Biochemist: The target is the cobalamin biosynthesis protein CobU from Anoxybacillus, possibly just one domain of it: MHFVSGGAFQGKRKWVNAHYSFTHTPYSWYCAYENMFPLPHDETASVVVLEGIEHWIREYFFPYTDDEKEAIMSYIYAWERWEKEKKRTVIWIGCDISQGIVPIDSHERAWRDAVGWTYQQLARICSRVDYIWCGMNEQIK

The starting binder is a nanobody: EVQLVESGGGLVQAGESLRLSCAASGSNFRNALYGWYRQPPGKQREGVAAILNNVVIDYAESVKGRFAISKANAKNTVYLQMNSLRPEDTAVYYCKVGKRRSEYWGQGTQVTVSS

In silico complex, binder last:
């Protein structure tokens, strides 16, 4: 799998579109602000883009205990198994929300910590990791 | 050792309902991904519904609004409520549980829908 991170408005979506030629390739693009949390059970595309995992974590995995973290890992591994079953590609896009002032609200802090933990797991599991800054990539892995 | 046992299959008339159960024995997979799959006669196995926790739920387009997946964590059991059944829903139904890089399948239960 490929993990693409970077700050808000850094051009992550545009970079992924430019890096991957989706012309003539069956693909599905799931954006967390527009889509329900997708599961791989009936996915027929060859390429899946999962954009906004930080938002899905916020909406579906409160209060971010060990139970919810194990469920997040089960989700990530489910897409890894889907990718490995056939010649397929999974691309994760996650916004780097660790920038700026630490939130006063305890829920916002717990969410920020859960996202940070999740990104460490994605970086470990994915075979490629890129950070996007000002429309440009740095390949970290 | 993990075993999945499906039950609740049978022969029904079109428009009727069935409830499938999948009991997981020998292990607790509370936070695992559960799914229902079906294999129609002479066709490949296809995904029907999936549940992660009791919060994240998804369905195949052909069953949305008719089927409902749920999970009873205390019983380590997943259910598939099948309403408004059609002849094209005729298949062997399988449950699956996935945890990390491993998958476990049940033996299947036959569902037959006559017109």
């Amino acid at each position: 799998m490929h993990f693409v991170s970077g700050g808000a408005f850094q051009g992550k979506r545009k970079w992924v579109n430019a890096h991957y030629s989706f012309t003539h390739t069956p693909y599905s693009w799931y954006c967390a602000y527009e889509n329900m949390f997708p599961l791989p059970h009936d996915e027929t595309a060859s390429v899946v883009v999962l954009e906004g995992i930080e938002h899905w974590i916020r909406e579906y995995f409160f209060p971010y205990t060990d139970d919810e973290k194990e469920a997040i890992m089960s989700y990530i591994y489910a897409w890894e198994r889907w990718e490995k079953e056939k010649k397929r590609t999974v691309i994760w896009i996650g916004c780097d929300i660790s920038q700026g002032i630490v939130p006063i609200d305890s829920h916002e802090r717990a969410w920020r910590d859960a996202v940070g933990w999740t990104y460490q797991q994605l970086a470990r599991i994915c075979s490629r990791v890129d950070y996007i800054w000002c429309g440009m990539n740095e390949q970290i892995k | 050792e993990v075993q999945l046992v499906e039950s609740g299959g049978g022969l029904v008339q079109a428009g009727e309902s069935l409830r499938l159960s999948c009991a997981a024995s020998g292990s607790n997979f509370r936070n695992a991904l559960y799914g229902w799959y079906r294999q129609p006669p002479g066709k490949q196995r296809e995904g029907v519904a999936a549940i992660l926790n009791n919060v994240v739920i998804d369905y195949a387009e052909s069953v949305k609004g008719r089927f409902a997946i749920s999970k009873a964590n205390a019983k380590n059991t997943v259910y598939l409520q099948m309403n408004s059944l059609r002849p094209e829903d005729t298949a062997v139904y399988y449950c699956k549980v996935g945890k990390r890089r491993s998958e476990y399948w049940g033996q299947g239960t036959q569902v037959t829908v006559s017109s």

Where do they meet?

Structural biologist: These complexes are modeled, so every structure and binding outcome is a prediction rather than a measurement. Numbering is sequential along each chain, not by an antibody scheme.

The nanobody's CDR2 loop covers a largely hydrophobic target patch around Phe37, Leu39, Tyr60 and Phe61. CDR1 and CDR3 meet a helical stretch bearing target Asp67, Glu70, Ser74, Tyr77 and Arg81. Each step modifies the working design, meaning the best so far.

Biochemist: What happens with p.Asn31Ile, p.Asn53Arg and p.Arg101Lys together?

Structural biologist: Binder Asn31 hydrogen-bonds to target Asp67, Glu70 and Ser74, Asn53 touches target Ala71, and Arg101 meets target Tyr77 and Glu80. The combination is predicted to diminish binding sharply. No reliable pose emerges; losing Asn31's polar side chain may contribute, but that replacement isn't isolated.

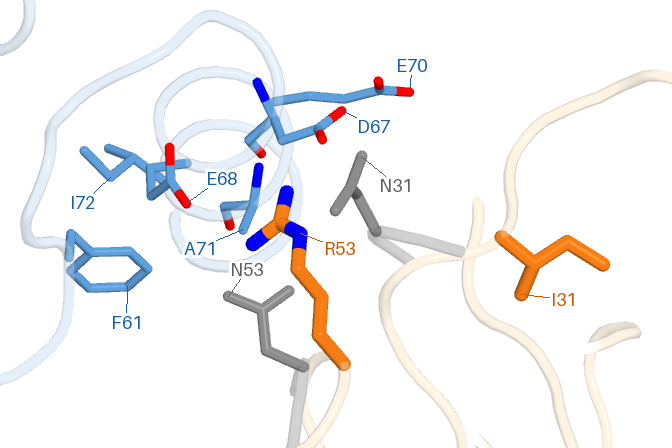
Replacements p.Asn31Ile and p.Asn53Arg are overlaid on the earlier pose, with old side chains gray, new ones orange, and target residues including Asp67, Glu70 and Ala71 blue. In every panel, a dashed line is a polar contact in that particular model; some don't hold up in repeat predictions, and the text doesn't count them.

Biochemist: And p.Arg30Ser, p.Val56Ile and p.Ser102Asn?

Structural biologist: Binder Arg30 pairs with target Asp67, Val56 rests against target Phe37, Leu39 and Tyr60, and Ser102 grazes target Arg81. Predicted binding is essentially unchanged, so none is kept. Ile56 also reaches target Phe61, while Ser30 loses the salt bridge; the two effects may cancel.

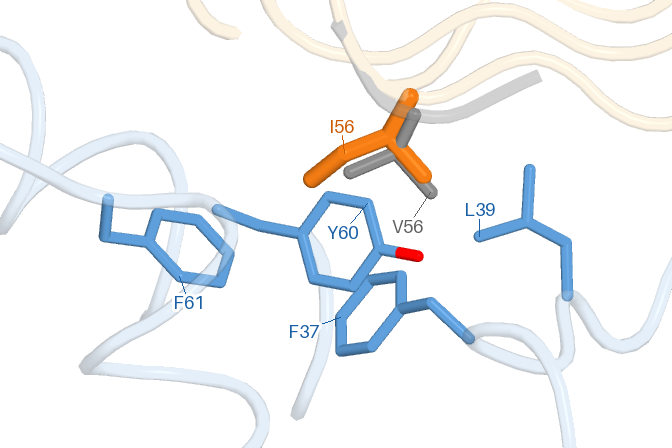
Replacement p.Val56Ile is shown with target Phe37, Leu39, Tyr60 and Phe61.

Biochemist: What about p.Gly98Trp?

Structural biologist: Binder Gly98 only brushes target Arg81. Tryptophan is predicted to diminish binding greatly. The complex cannot be placed with confidence, perhaps because the indole needs too much room.

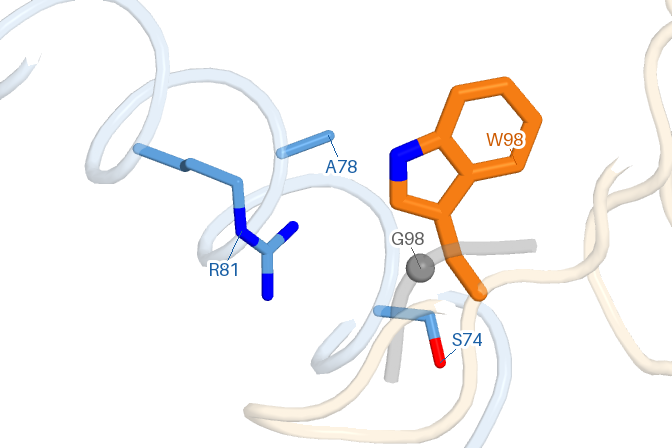
Target Ser74, Ala78 and Arg81 surround p.Gly98Trp.

Biochemist: How does p.Ala50Thr fare?

Structural biologist: Binder Ala50 nestles against target Leu39 and His41. This is predicted to diminish binding severely. Threonine keeps only the His41 contact, binder Tyr37 loses its own contact there, and Asn31 loses its hydrogen bond to target Glu70. A branched side chain probably disturbs a close fit.

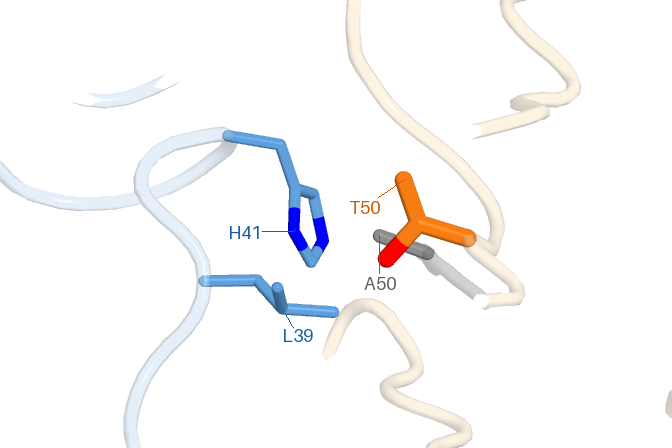
Replacement p.Ala50Thr appears beside target Leu39 and His41.

Biochemist: Next, p.Arg30Val, p.Leu52Ile and p.Ser102Leu?

Structural biologist: Binder Leu52 lies against target Phe37, Phe61 and Tyr75; Arg30 and Ser102 face target Asp67 and Arg81. Together they are predicted to diminish binding steeply. Without a dependable pose, the contacts cannot say which replacement is responsible.

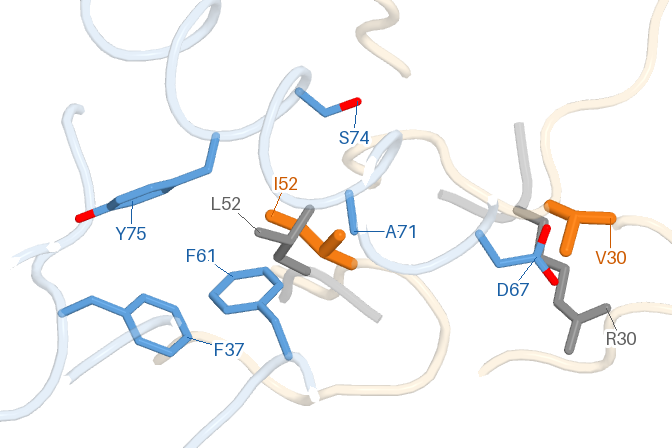
Replacements p.Leu52Ile and p.Arg30Val appear with target Phe37, Phe61, Asp67 and Tyr75.

Biochemist: What does p.Gly98Phe do?

Structural biologist: Again replacing the glycine near target Arg81, it is predicted to diminish binding. The ring contacts target Tyr77, Ala78 and Arg81, but binder Asn31 loses hydrogen bonds to target Glu70 and Ser74. Accommodating it seems to shift the nanobody, at a cost the new contacts don't repay.

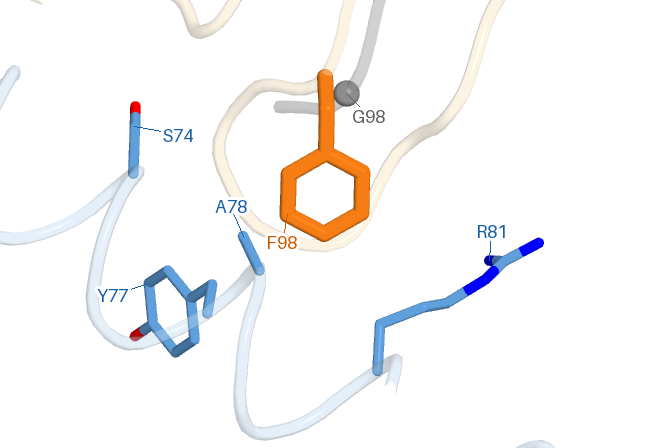
Target Ser74, Tyr77, Ala78 and Arg81 frame p.Gly98Phe.

Biochemist: And p.Asp58Glu, p.Arg100Tyr and p.Arg101Ala?

Structural biologist: Binder Asp58 touches target Leu39 and His41, close to the like-charged Asp42. Both arginines contact target Tyr77, and Arg101 pairs with target Glu80. This step is predicted to diminish binding. Glu58 hydrogen-bonds to the backbone of target Leu39 and Tyr100 reaches target Met73, but the Glu80 salt bridge goes, as do Asn31's bonds to target Glu70 and Ser74. Those losses may dominate.

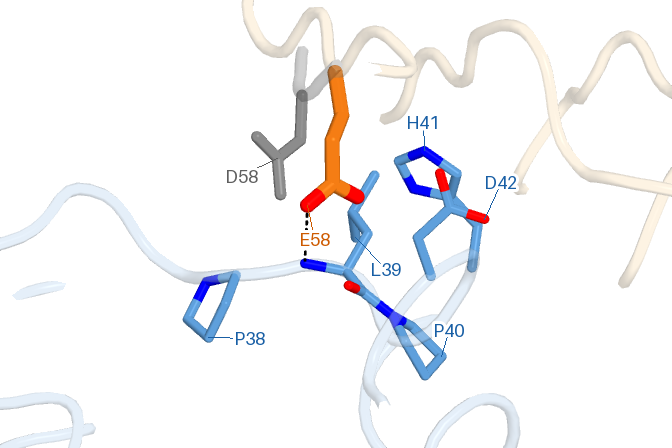
Replacement p.Asp58Glu sits beside target Leu39, His41 and Asp42.

Biochemist: What about p.Lys99Pro?

Structural biologist: Binder Lys99 forms a salt bridge with target Glu70. Proline is predicted to diminish binding drastically. No trustworthy pose results; its constrained backbone may distort CDR3.

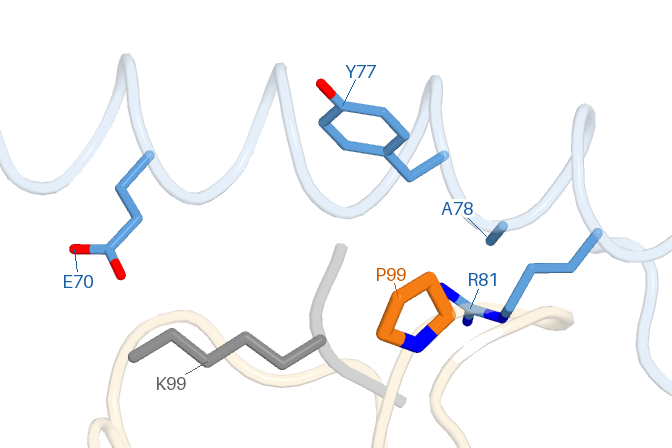
Replacement p.Lys99Pro is overlaid on the earlier pose near target Glu70, Tyr77 and Arg81.

Biochemist: And p.Leu52Gly?

Structural biologist: Removing the leucine that meets target Phe37, Phe61 and Tyr75 is predicted to diminish binding sharply. The pose becomes uncertain, plausibly because glycine leaves a gap among those rings.

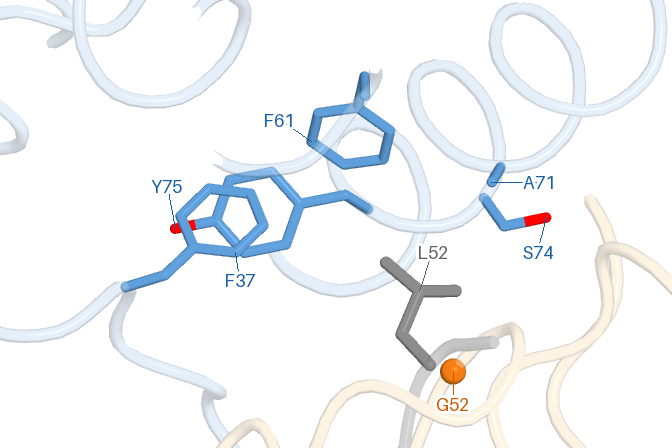
Replacement p.Leu52Gly is overlaid on the earlier pose among target Phe37, Phe61 and Tyr75.

Biochemist: How about p.Glu103Thr?

Structural biologist: Binder Glu103 lies against target Arg81 in a salt bridge. The replacement is predicted to diminish binding. Threonine scarcely reaches that arginine, and a new bridge from binder Lys96 to target Glu85 apparently doesn't compensate.

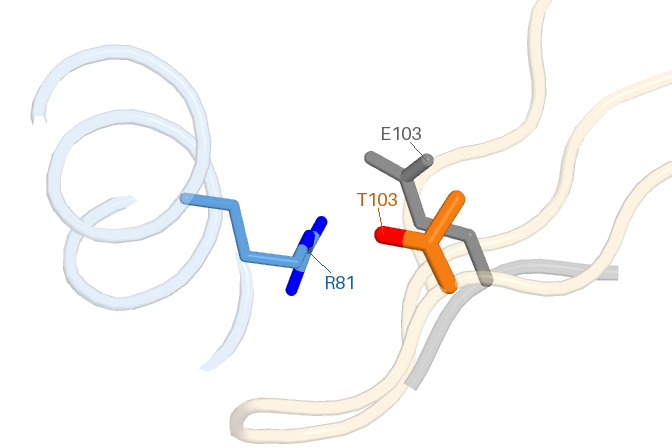
Replacement p.Glu103Thr is shown with target Arg81.

Biochemist: What follows from p.Asp58Tyr, p.Tyr59Ser and p.Arg100Tyr?

Structural biologist: Binder Asp58 contacts target Leu39 and His41, Tyr59 skims target His41 and Asp42, and Arg100 meets target Tyr77 and Arg81. The trio is predicted to diminish binding greatly, with no convincing pose to explain why. The starting sequence remains the working design.

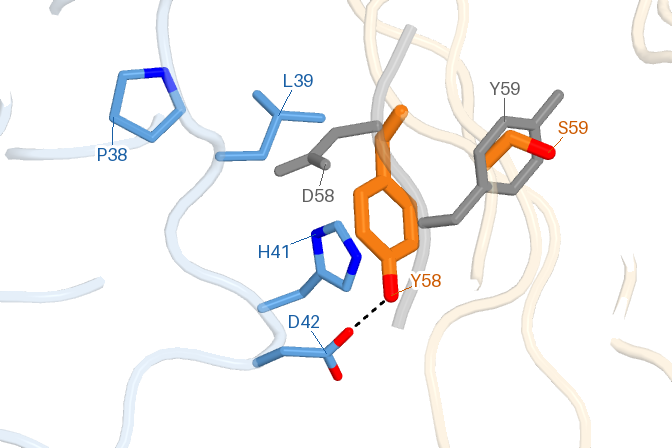
Replacements p.Asp58Tyr and p.Tyr59Ser appear by target Leu39, His41 and Asp42.

Biochemist: And p.Lys99His?

Structural biologist: This changes the lysine paired with target Glu70, and it is predicted to boost binding, so it enters the working design. Histidine only grazes target Glu70 and Arg81. The contacts don't explain the gain, though they suggest that losing the salt bridge was not proline's main problem.

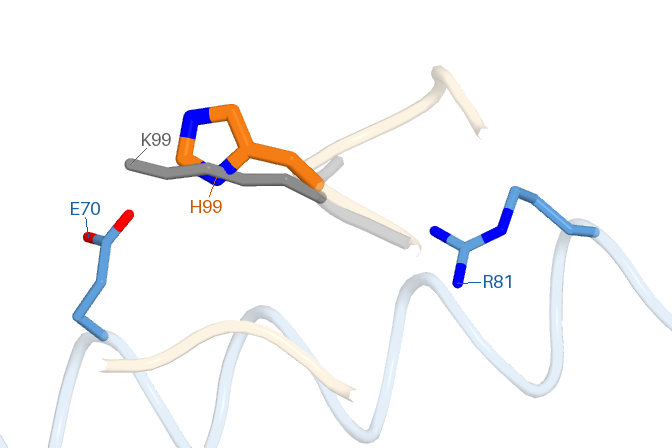
Target Glu70 and Arg81 are drawn with p.Lys99His.

Biochemist: What about p.Leu33Phe?

Structural biologist: Binder Leu33, in CDR1, leans on target Leu39. Phenylalanine is predicted to diminish binding severely. No clear pose emerges; the rigid ring may be too large for this spot.

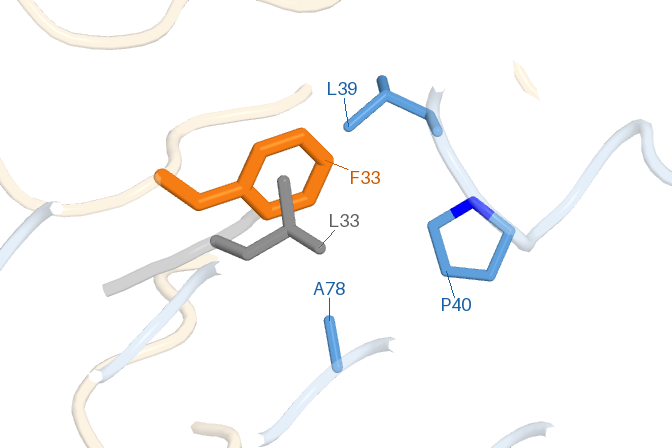
Replacement p.Leu33Phe appears near target Leu39, Pro40 and Ala78.

Biochemist: How does p.Arg100Leu fare?

Structural biologist: Binder Arg100 rests on target Tyr77 and has a backbone hydrogen bond to target Arg81. Leucine is predicted to boost binding and is kept. It retains that bond, adds another to target Ser74 and contacts target Glu70, to which binder His99 now hydrogen-bonds. The shorter, neutral side chain may let CDR3 settle against the helix.

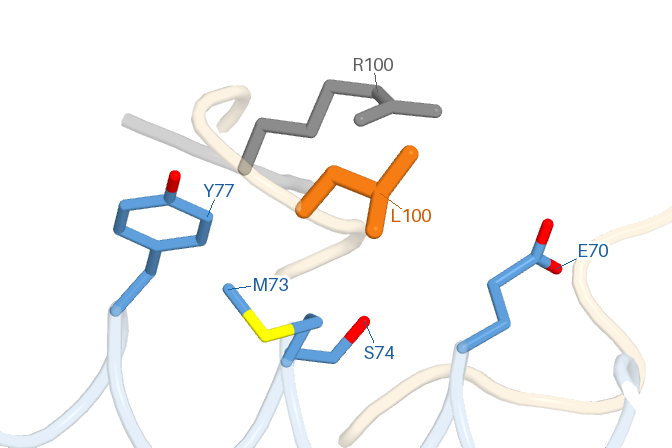
Target Glu70, Met73, Ser74 and Tyr77 surround p.Arg100Leu.

Biochemist: And p.Glu103Tyr?

Structural biologist: Binder Glu103 still pairs with target Arg81, though near the like-charged target Glu85. Tyrosine is predicted to diminish binding. It touches Arg81 without offering a charge, so, as with threonine, that arginine probably misses its acidic partner.

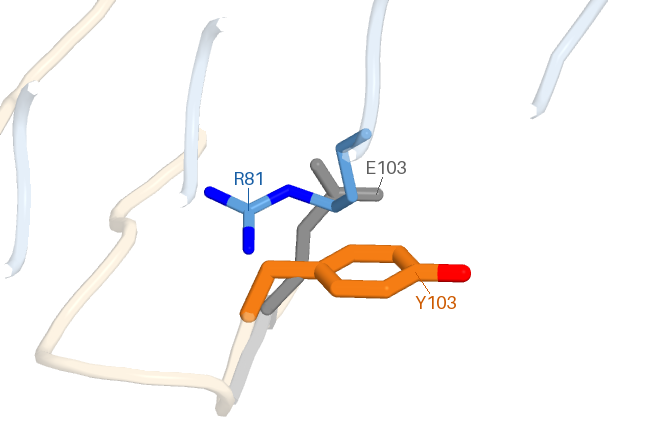
Replacement p.Glu103Tyr is drawn beside target Arg81.

Biochemist: What about p.Ile57Thr, p.Gly98Ala and p.Leu100Phe?

Structural biologist: Binder Ile57 brushes target Met36, Gly98 skims target Ser74 and Arg81, and Leu100 lies against target Glu70. The set is predicted to diminish binding. Phe100 adds contacts with target Met73 and Tyr77, Thr57 and Ala98 add none, and binder Arg101 loses a hydrogen bond to Tyr77. The ring may displace its neighbor, but the three effects aren't separable.

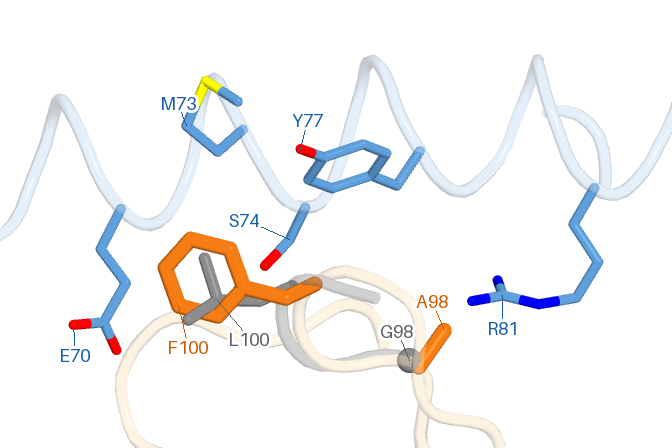
Replacements p.Leu100Phe and p.Gly98Ala appear with target Glu70, Met73, Tyr77 and Arg81.

Biochemist: And p.Val56Ile, p.Gly98Glu and p.Glu103Ala?

Structural biologist: Binder Val56 covers target Phe37, Leu39 and Tyr60, while Gly98 grazes target Arg81 and Glu103 pairs with it. This step is predicted to boost binding, and all three carry forward. Ile56 extends to target Phe61. Glu98 contacts target Ala78 and takes over the Arg81 salt bridge, while Ala103 still touches that arginine. Moving the acid may preserve the pairing while easing repulsion from target Glu85, although no single replacement can be credited.

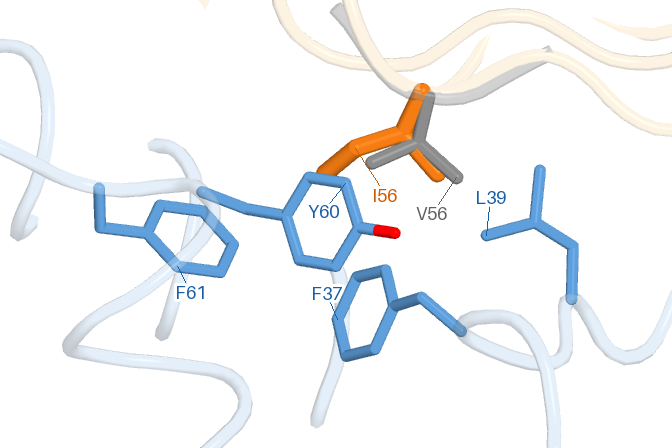
Target Phe37, Leu39, Tyr60 and Phe61 frame p.Val56Ile.

Biochemist: What does p.Leu52Gly do in this working design?

Structural biologist: Binder Leu52 now contacts target Phe61, Ala71 and Tyr75. Glycine is again predicted to diminish binding, though less steeply than before. It hardly reaches Tyr75, and although binder Leu33, Asn53 and Ile56 pick up contacts with that tyrosine, they apparently cannot replace the leucine.

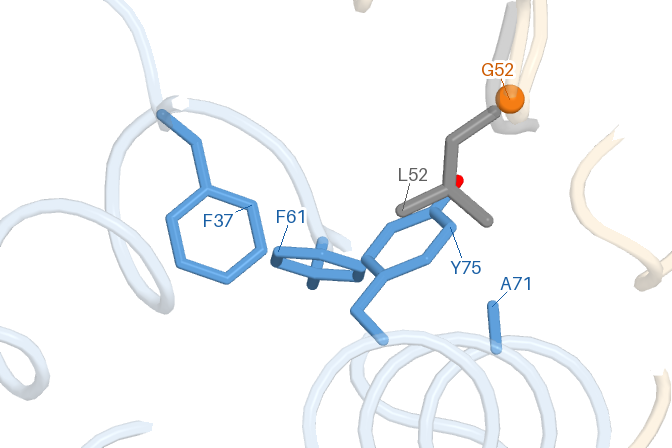
Replacement p.Leu52Gly is shown with target Phe37, Phe61, Ala71 and Tyr75.

Biochemist: Which design comes out best overall?

Structural biologist: The one carrying p.Val56Ile, p.Gly98Glu, p.Lys99His, p.Arg100Leu and p.Glu103Ala. Together these are predicted to boost binding greatly over the start, with a confidently modeled interface. Its sequence is: EVQLVESGGGLVQAGESLRLSCAASGSNFRNALYGWYRQPPGKQREGVAAILNNVIIDYAESVKGRFAISKANAKNTVYLQMNSLRPEDTAVYYCKVEHLRSAYWGQGTQVTVSS

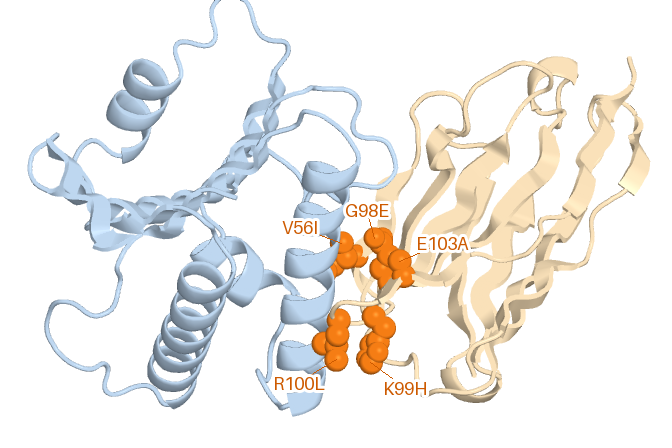
The whole complex shows the target in pale blue and the binder in pale orange, with side chains that differ from the start as orange spheres.

Biochemist: So what does this target want from a binder?

Structural biologist: At the hydrophobic patch, the predictions favor closely fitted aliphatic side chains: binder Leu52 against target Phe61 and Tyr75, Leu33 and a small Ala50 against target Leu39, and isoleucine or valine at binder position 56.

Along the helix, they favor keeping binder Asn31 hydrogen-bonded to target Asp67, Glu70 and Ser74, with binder His99 and Leu100 beside that glutamate. Target Arg81 appears to want CDR3 backbone hydrogen bonds and an acidic partner, supplied in the best design from binder position 98.

They argue against enlarging binder residues 33 or 50, emptying position 52, putting aromatics at 98 or proline at 99, and removing the acid at 103 without supplying another. Added contacts seem a poor trade when they cost established hydrogen bonds.